Student: The target is a bacterial nitrate reductase molybdenum cofactor assembly chaperone: MSMQQSYHALARLFEYPQEREQLLASYDALSSYLRRSGIESRAHLFGEMLENCTLAELQEDYVARFDFNPAAAPYLGHHLYGDNQKKGGYMIQVKQEYGRHDFDAPGDELPDHLGVLLAFLAHLARRGEDGFRREFIEKLVLPGINKLLGSSIERDPSPWLTLVEAAELLCSADCREEATC

The starting binder is a nanobody: DVQLVESGGGLVHPGGSLRLSCAASGRTSIISRTGWFRQAPGKDREFVAAIGRLSGRTYYADSVQGRFTISRDNDKNSVYLQMNSLKPEDTAVYYCAAGVYVRITPAEGEYDYWGRGTQVTVSS

Backbone model:
């Protein structure tokens, strides 16, 4: 299981769930990569939710957590800047990088959605753009993830939070790779 | 569709050990929970142990807690039951069962696929 596939799988897990088997496959890919890479996470709590819940229950929980809870909504520009004008600049910068790297962002989703950002990281990994990917993570992704995690610590016991934690861990591990001498 | 095949049953003396295996084949990606049930002659089938395919969380009946250990190998689509300190009361046919989703772990109605069973006999 590759880094590209783990970013892709995690991106799929942040989409509105449409098929339970697809969620299971995406979780399996993420979990396998985390295990093989020695990354300890709490994502098994999300795995437990998948074991216990129907698709309809997962859809209801997704809506409750991401659509009706601003503190947990996975839009990094919001967590970084709220509604001030710097959010607009962030959104433009992210969208420009998508264009520069030939990334076709999925659907009608906003460019700062964590799922879209993770799909972009998978795209960069697939193309071997490792230096830029790590710079992009450090400057434009991890700060937002950390704000999202900070705002959610006491208010959101949902297993979906463990996926945000997994994103932080995956991104941090990616940035910590040392250059060989 | 999912097929489950048990192996590893047999005859053992009290205090002995056995390891049961359950190999899953077919559309195994839909399974979220795999477990073991057992049925002694003249008794109802009862829950023994289960493990989450995704979470790895384990569940045990009180009667086997501390003596039996369930484990998994997802790469081989297999689940194992290590049975230690076996007692005559453990004599039963042991069935592997798998569910697509399971809310009430000991409830056999939650499990969608069943193996044929393997005999375990604990006797002097």

Where do they meet?

Tutor: At a mostly helical patch of the target. It offers acidic Glu21, Asp28, Glu48, Glu51 and Glu57, basic Arg20 and Arg35, and nonpolar surface around Leu24, Tyr27 and Leu50. Numbering is sequential along each chain, not by an antibody scheme. Every structure and outcome here is a computed prediction, with no assay behind it.

Student: In the binder's CDR1, Arg33 bonds to target Glu51 and Asn52; in CDR3, Tyr101 rests on target Thr54. Are p.Arg33Lys and p.Tyr101Gln likely to reinforce the interaction?

Tutor: No, they likely undermine it, and no reliable pose emerges. Lysine may not bridge both partners, or glutamine may pack poorly.

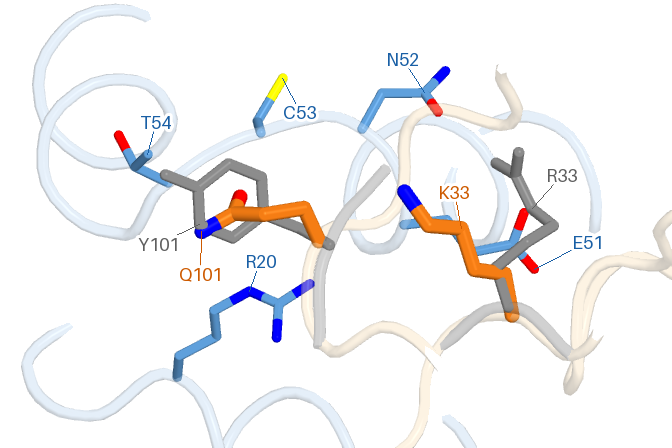
Substitutions p.Arg33Lys and p.Tyr101Gln on the parent pose near Glu51, Asn52 and Thr54, with old side chains gray, new ones orange and target residues blue. Throughout, dashed lines are the polar contacts of just the one model drawn; only those that persist from model to model count as bonds in the text.

Student: Arg57 in CDR2 and Arg103 in CDR3 form salt bridges with target Glu48 and Glu57. Do p.Arg57Gln and p.Arg103Lys hold the target more firmly?

Tutor: No, less firmly in the prediction, with placement uncertain. Losing a charge or shortening a side chain could weaken those bridges.

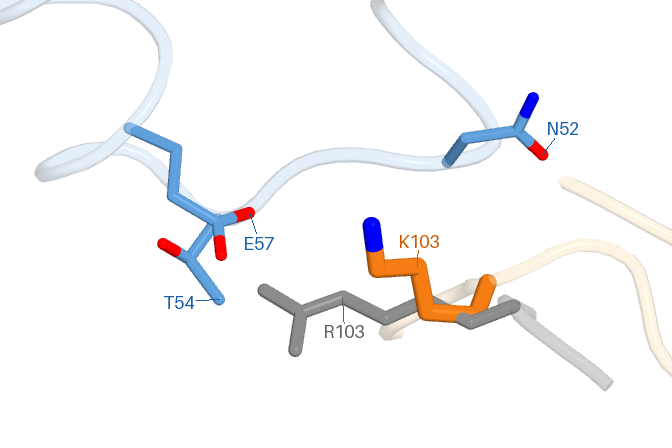
Substitution p.Arg103Lys on the parent pose, near target Glu57.

Student: CDR1's Arg27 and Ile30 contact target Glu21, while CDR2's Ser55 packs against Glu48 and hydrogen-bonds to Glu51. Do p.Arg27His, p.Ile30Gln and p.Ser55Thr compromise binding?

Tutor: Yes, they are predicted to, leaving no convincing pose. Mostly neutral histidine probably forfeits Arg27's salt bridge, though any of the three could be responsible.

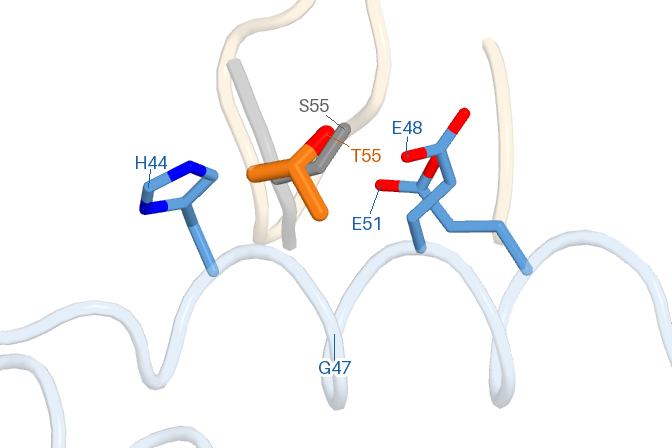
Substitution p.Ser55Thr on the parent pose, near target Glu48 and Glu51.

Student: Like Ser55, Val102 in CDR3 bonds to target Glu51, though only backbone to backbone. Would p.Ser55Gly with p.Val102Leu disrupt binding?

Tutor: Yes, modelled binding suffers and the arrangement is unresolved. Glycine lacks the hydroxyl, which may matter.

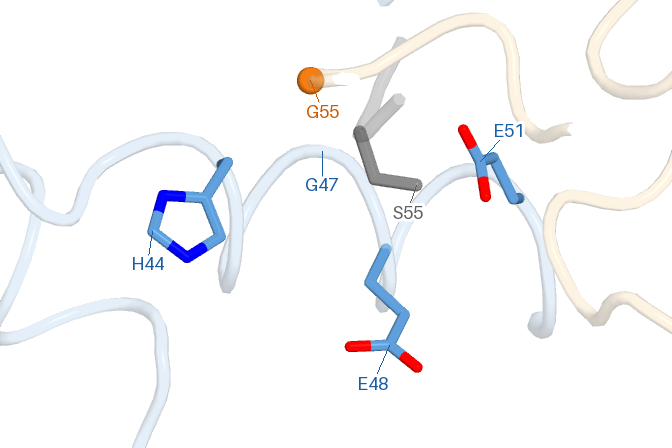
Substitution p.Ser55Gly on the parent pose, near target Glu48 and Glu51.

Student: CDR1's Ser32 touches target Glu51 and bonds to its backbone. Are p.Ser32Thr and p.Tyr101Leu, at the Thr54 contact, likely to reinforce things?

Tutor: Yes, likely so, and this becomes the parent sequence. Thr32 packs against Leu24 and Glu51, perhaps helped by its methyl group, while Leu101 has no lasting contact. Framework Asp75 pairs with target Arg35 and Val102 meets Asn52 and Cys53, but Arg33's bonds and Val100's bond to Arg20 lapse. Neither substitution can be credited alone.

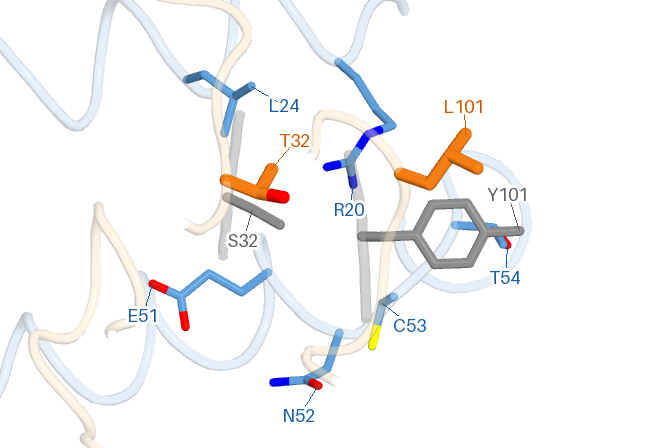
Substitutions p.Ser32Thr and p.Tyr101Leu near target Leu24, Glu51 and Thr54.

Student: CDR1's Ile31 has no stable partner, and CDR3's Val100 now only grazes target Arg20. I'm curious whether p.Ile31Thr and p.Val100Asp give a firmer hold.

Tutor: Yes, a firmer one is predicted, and both are kept. Asp100 forms a salt bridge with Arg20, a plausible cause, since Thr31 still lacks a partner. Binder Ser29 and Arg103 also gain contacts, while Leu54 and Val102 lose some.

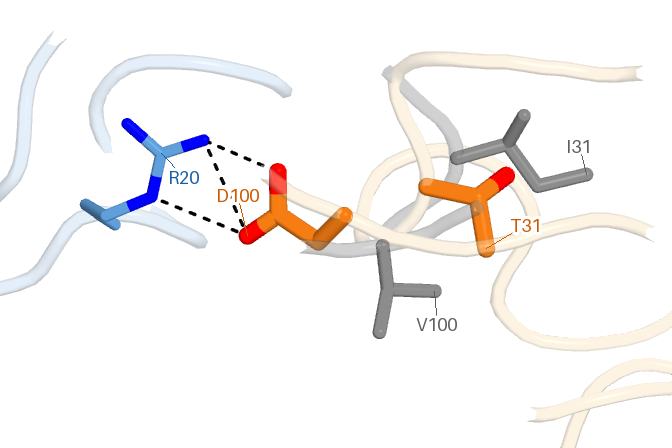
Substitutions p.Ile31Thr and p.Val100Asp, with target Arg20.

Student: Ser55 still grips target Glu48 and Glu51; neighboring Gly56 makes no steady contact. Do p.Ser55Asn and p.Gly56His compromise binding?

Tutor: Yes, severely in the model, which finds no dependable pose. The larger residues may crowd this part of CDR2.

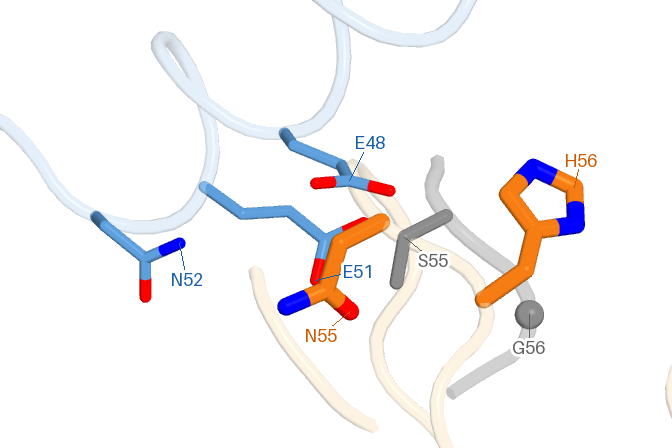
Substitutions p.Ser55Asn and p.Gly56His on the parent pose, near target Glu48 and Glu51.

Student: Would p.Ile30Leu, against target Glu21, and p.Gly56Met, at that unengaged position, disrupt binding?

Tutor: No, predicted binding looks about the same, and the parent sequence stays. Leu30 keeps the Glu21 packing and Met56 just brushes Glu51, although a few contacts elsewhere fade. Position 56 apparently tolerates some bulk.

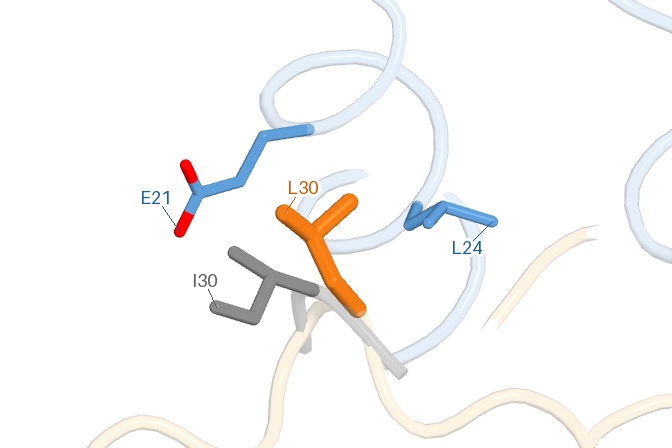
Substitution p.Ile30Leu near target Glu21 and Leu24.

Student: Thr32 sits against target Leu24 and Glu51, and Leu101 has now settled against Arg20, Asn52, Cys53 and Thr54. Are p.Thr32Asn and p.Leu101Met likely to reinforce the interaction?

Tutor: No, they likely undermine it badly, and no clear pose results. Asparagine may be too polar for Leu24, or methionine may fit less snugly.

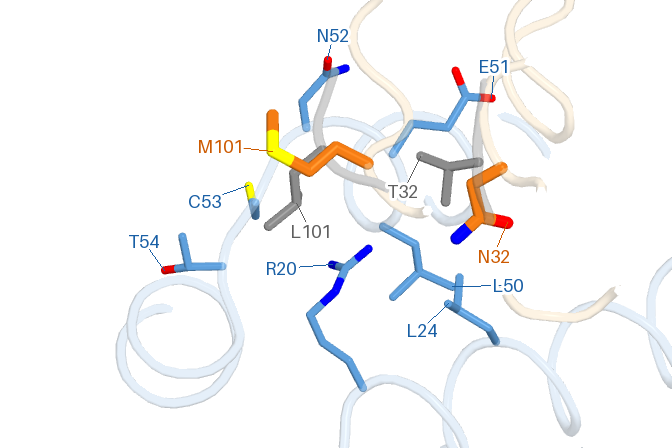
Substitutions p.Thr32Asn and p.Leu101Met on the parent pose, near target Leu24, Glu51 and Asn52.

Student: CDR2's Leu54 nestles among target Tyr27, Gly47, Leu50 and Glu51. Ile30 touches Glu21, and Arg103 bonds to Asn52's backbone. Do p.Ile30Pro, p.Leu54Asn and p.Arg103Phe bind more firmly?

Tutor: No, far less firmly by prediction, with no trustworthy placement. An amide probably suits Leu54's largely nonpolar niche poorly. Proline could also bend CDR1, and phenylalanine cannot supply arginine's hydrogen bond.

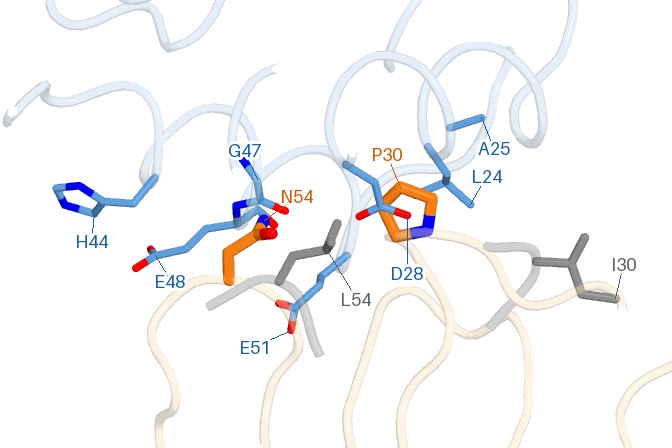
Substitutions p.Ile30Pro and p.Leu54Asn on the parent pose, near target Leu24, Gly47 and Glu51.

Student: CDR2's Arg53 pairs with target Asp28. Does p.Arg53His compromise binding, together with p.Ser55Tyr beside Glu48 and Glu51?

Tutor: Yes, the computed loss is large and the pose uncertain. Histidine probably gives up the salt bridge, and tyrosine may not fit where serine does.

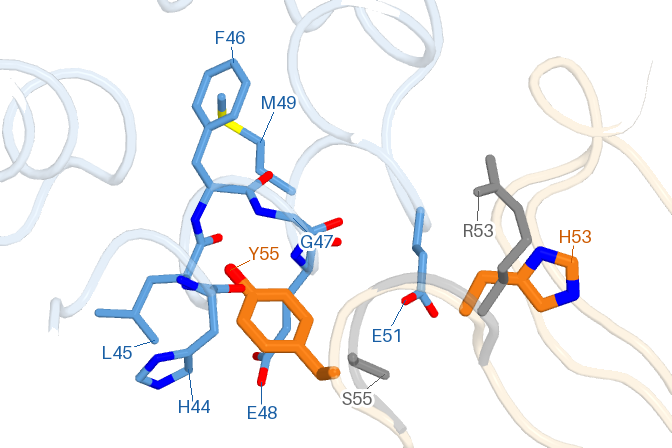
Substitutions p.Arg53His and p.Ser55Tyr on the parent pose, near target Gly47, Glu48 and Glu51.

Student: Arg57 pairs with target Glu48, whereas CDR3's Ile104 and Thr105 have no steady partners. Would p.Arg57Lys, p.Ile104Ser and p.Thr105Val disrupt binding?

Tutor: No, they enhance predicted binding, and all three join the parent sequence. Lys57 keeps the bridge, and Ser104 and Val105 remain unengaged. Leu54 regains a backbone bond to target Tyr27, while Ser29 loses its contacts. These changes don't clearly explain the gain.

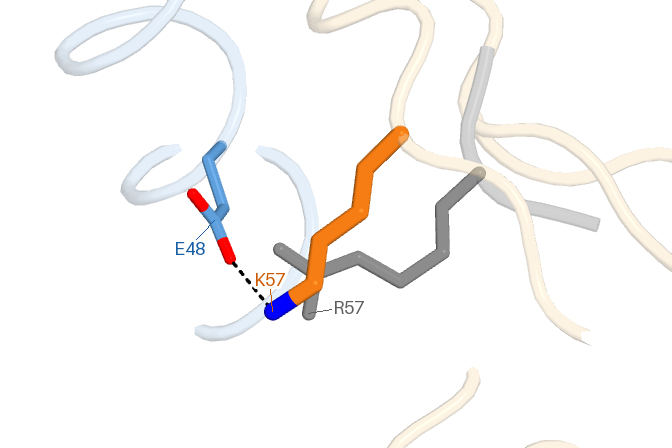
Substitution p.Arg57Lys beside target Glu48.

Student: Arg33 again bonds to target Glu51 and Asn52, and Leu54 fills its niche. Are p.Arg33Lys and p.Leu54Thr likely to reinforce the interaction?

Tutor: No, they likely weaken it greatly. Lys33 finds no steady partner. Thr54 adds hydrogen bonds but stops packing against Leu50 and Glu51, and the binder's Asp75 and Asp100 lose their salt bridges. The new polar contacts apparently cannot compensate.

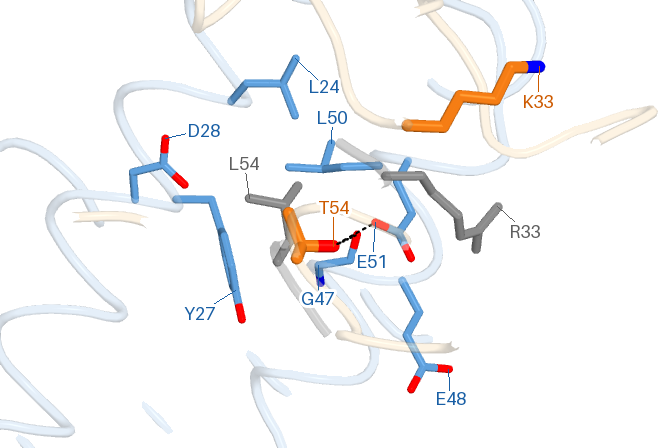
Substitutions p.Arg33Lys and p.Leu54Thr near target Tyr27, Leu50 and Glu51.

Student: Ile30 touches target Glu21, Arg33 holds Glu51 and Asn52, and Asp100 pairs with Arg20. Do p.Ile30Gln, p.Arg33Pro and p.Asp100Glu give a firmer hold?

Tutor: No, a much weaker one is expected, without a credible pose. Proline cannot make Arg33's side-chain bonds and may distort the loop, so glutamate at 100 cannot be judged separately.

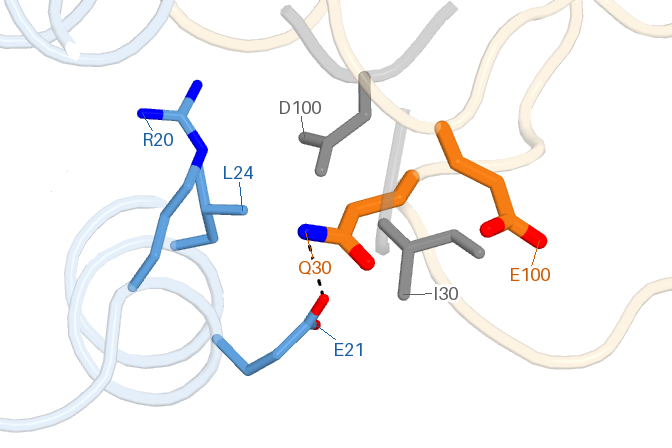
Substitutions p.Ile30Gln and p.Asp100Glu near target Arg20, Glu21 and Leu24.

Student: Lys57 pairs with target Glu48, Val102 skims Glu51 and Asn52, and Arg103 binds Asn52 and Glu57. Do p.Lys57Asn, p.Val102His and p.Arg103Lys compromise binding?

Tutor: Yes, heavily in the prediction. Asn57 keeps only a hydrogen bond to Glu48, and neither His102 nor Lys103 holds the target. Losing two salt bridges is the likely reason.

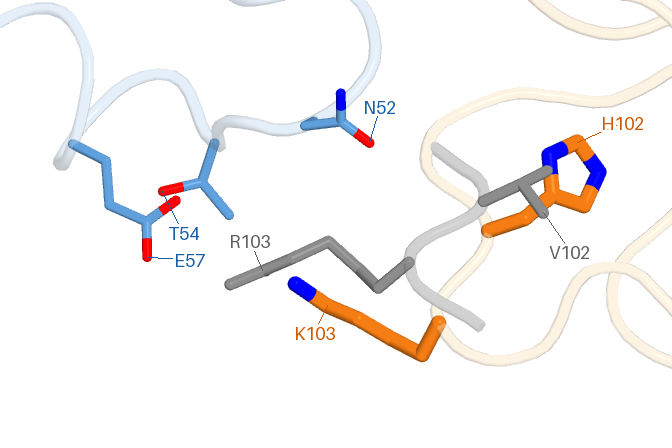
Substitutions p.Val102His and p.Arg103Lys near target Asn52, Thr54 and Glu57.

Student: Which design is best overall?

Tutor: The one carrying p.Ile31Thr, p.Ser32Thr, p.Arg57Lys, p.Val100Asp, p.Tyr101Leu, p.Ile104Ser and p.Thr105Val. It is predicted to bind far better than the start, with a confidently modelled interface: DVQLVESGGGLVHPGGSLRLSCAASGRTSITTRTGWFRQAPGKDREFVAAIGRLSGKTYYADSVQGRFTISRDNDKNSVYLQMNSLKPEDTAVYYCAAGDLVRSVPAEGEYDYWGRGTQVTVSS

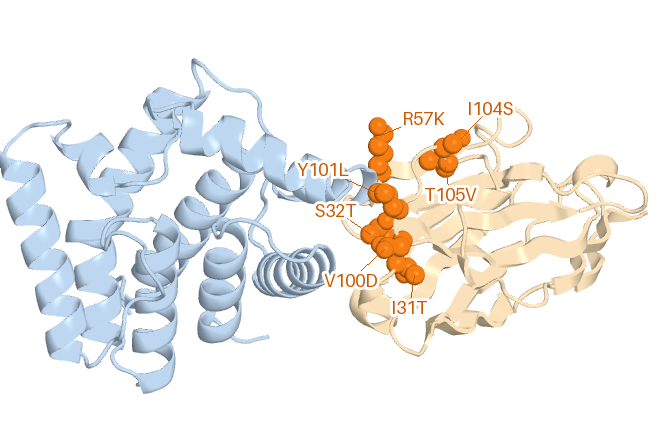
The final complex, with target pale blue, binder pale orange and substituted side chains as orange spheres.

Student: So what does this target want?

Tutor: The predictions favor matched charges around a packed center. Binder arginines 27, 33, 53 and 103 meet target Glu21, Glu51, Asp28 and Glu57, and Lys57 meets Glu48. Binder Asp75 and Asp100 answer target Arg35 and Arg20.

For packing, they favor Leu54 against target Tyr27 and Leu50, Thr32 against Leu24, Leu101 around Asn52 to Thr54, and isoleucine or leucine at 30. Small, hydroxyl-bearing Ser55 suits target Glu51.

They disfavor neutralizing those positive charges, lysine at 33 or 103, polar residues at 54, proline in CDR1 and replacing Ser55. Since every step combines substitutions, each single-position preference remains an inference.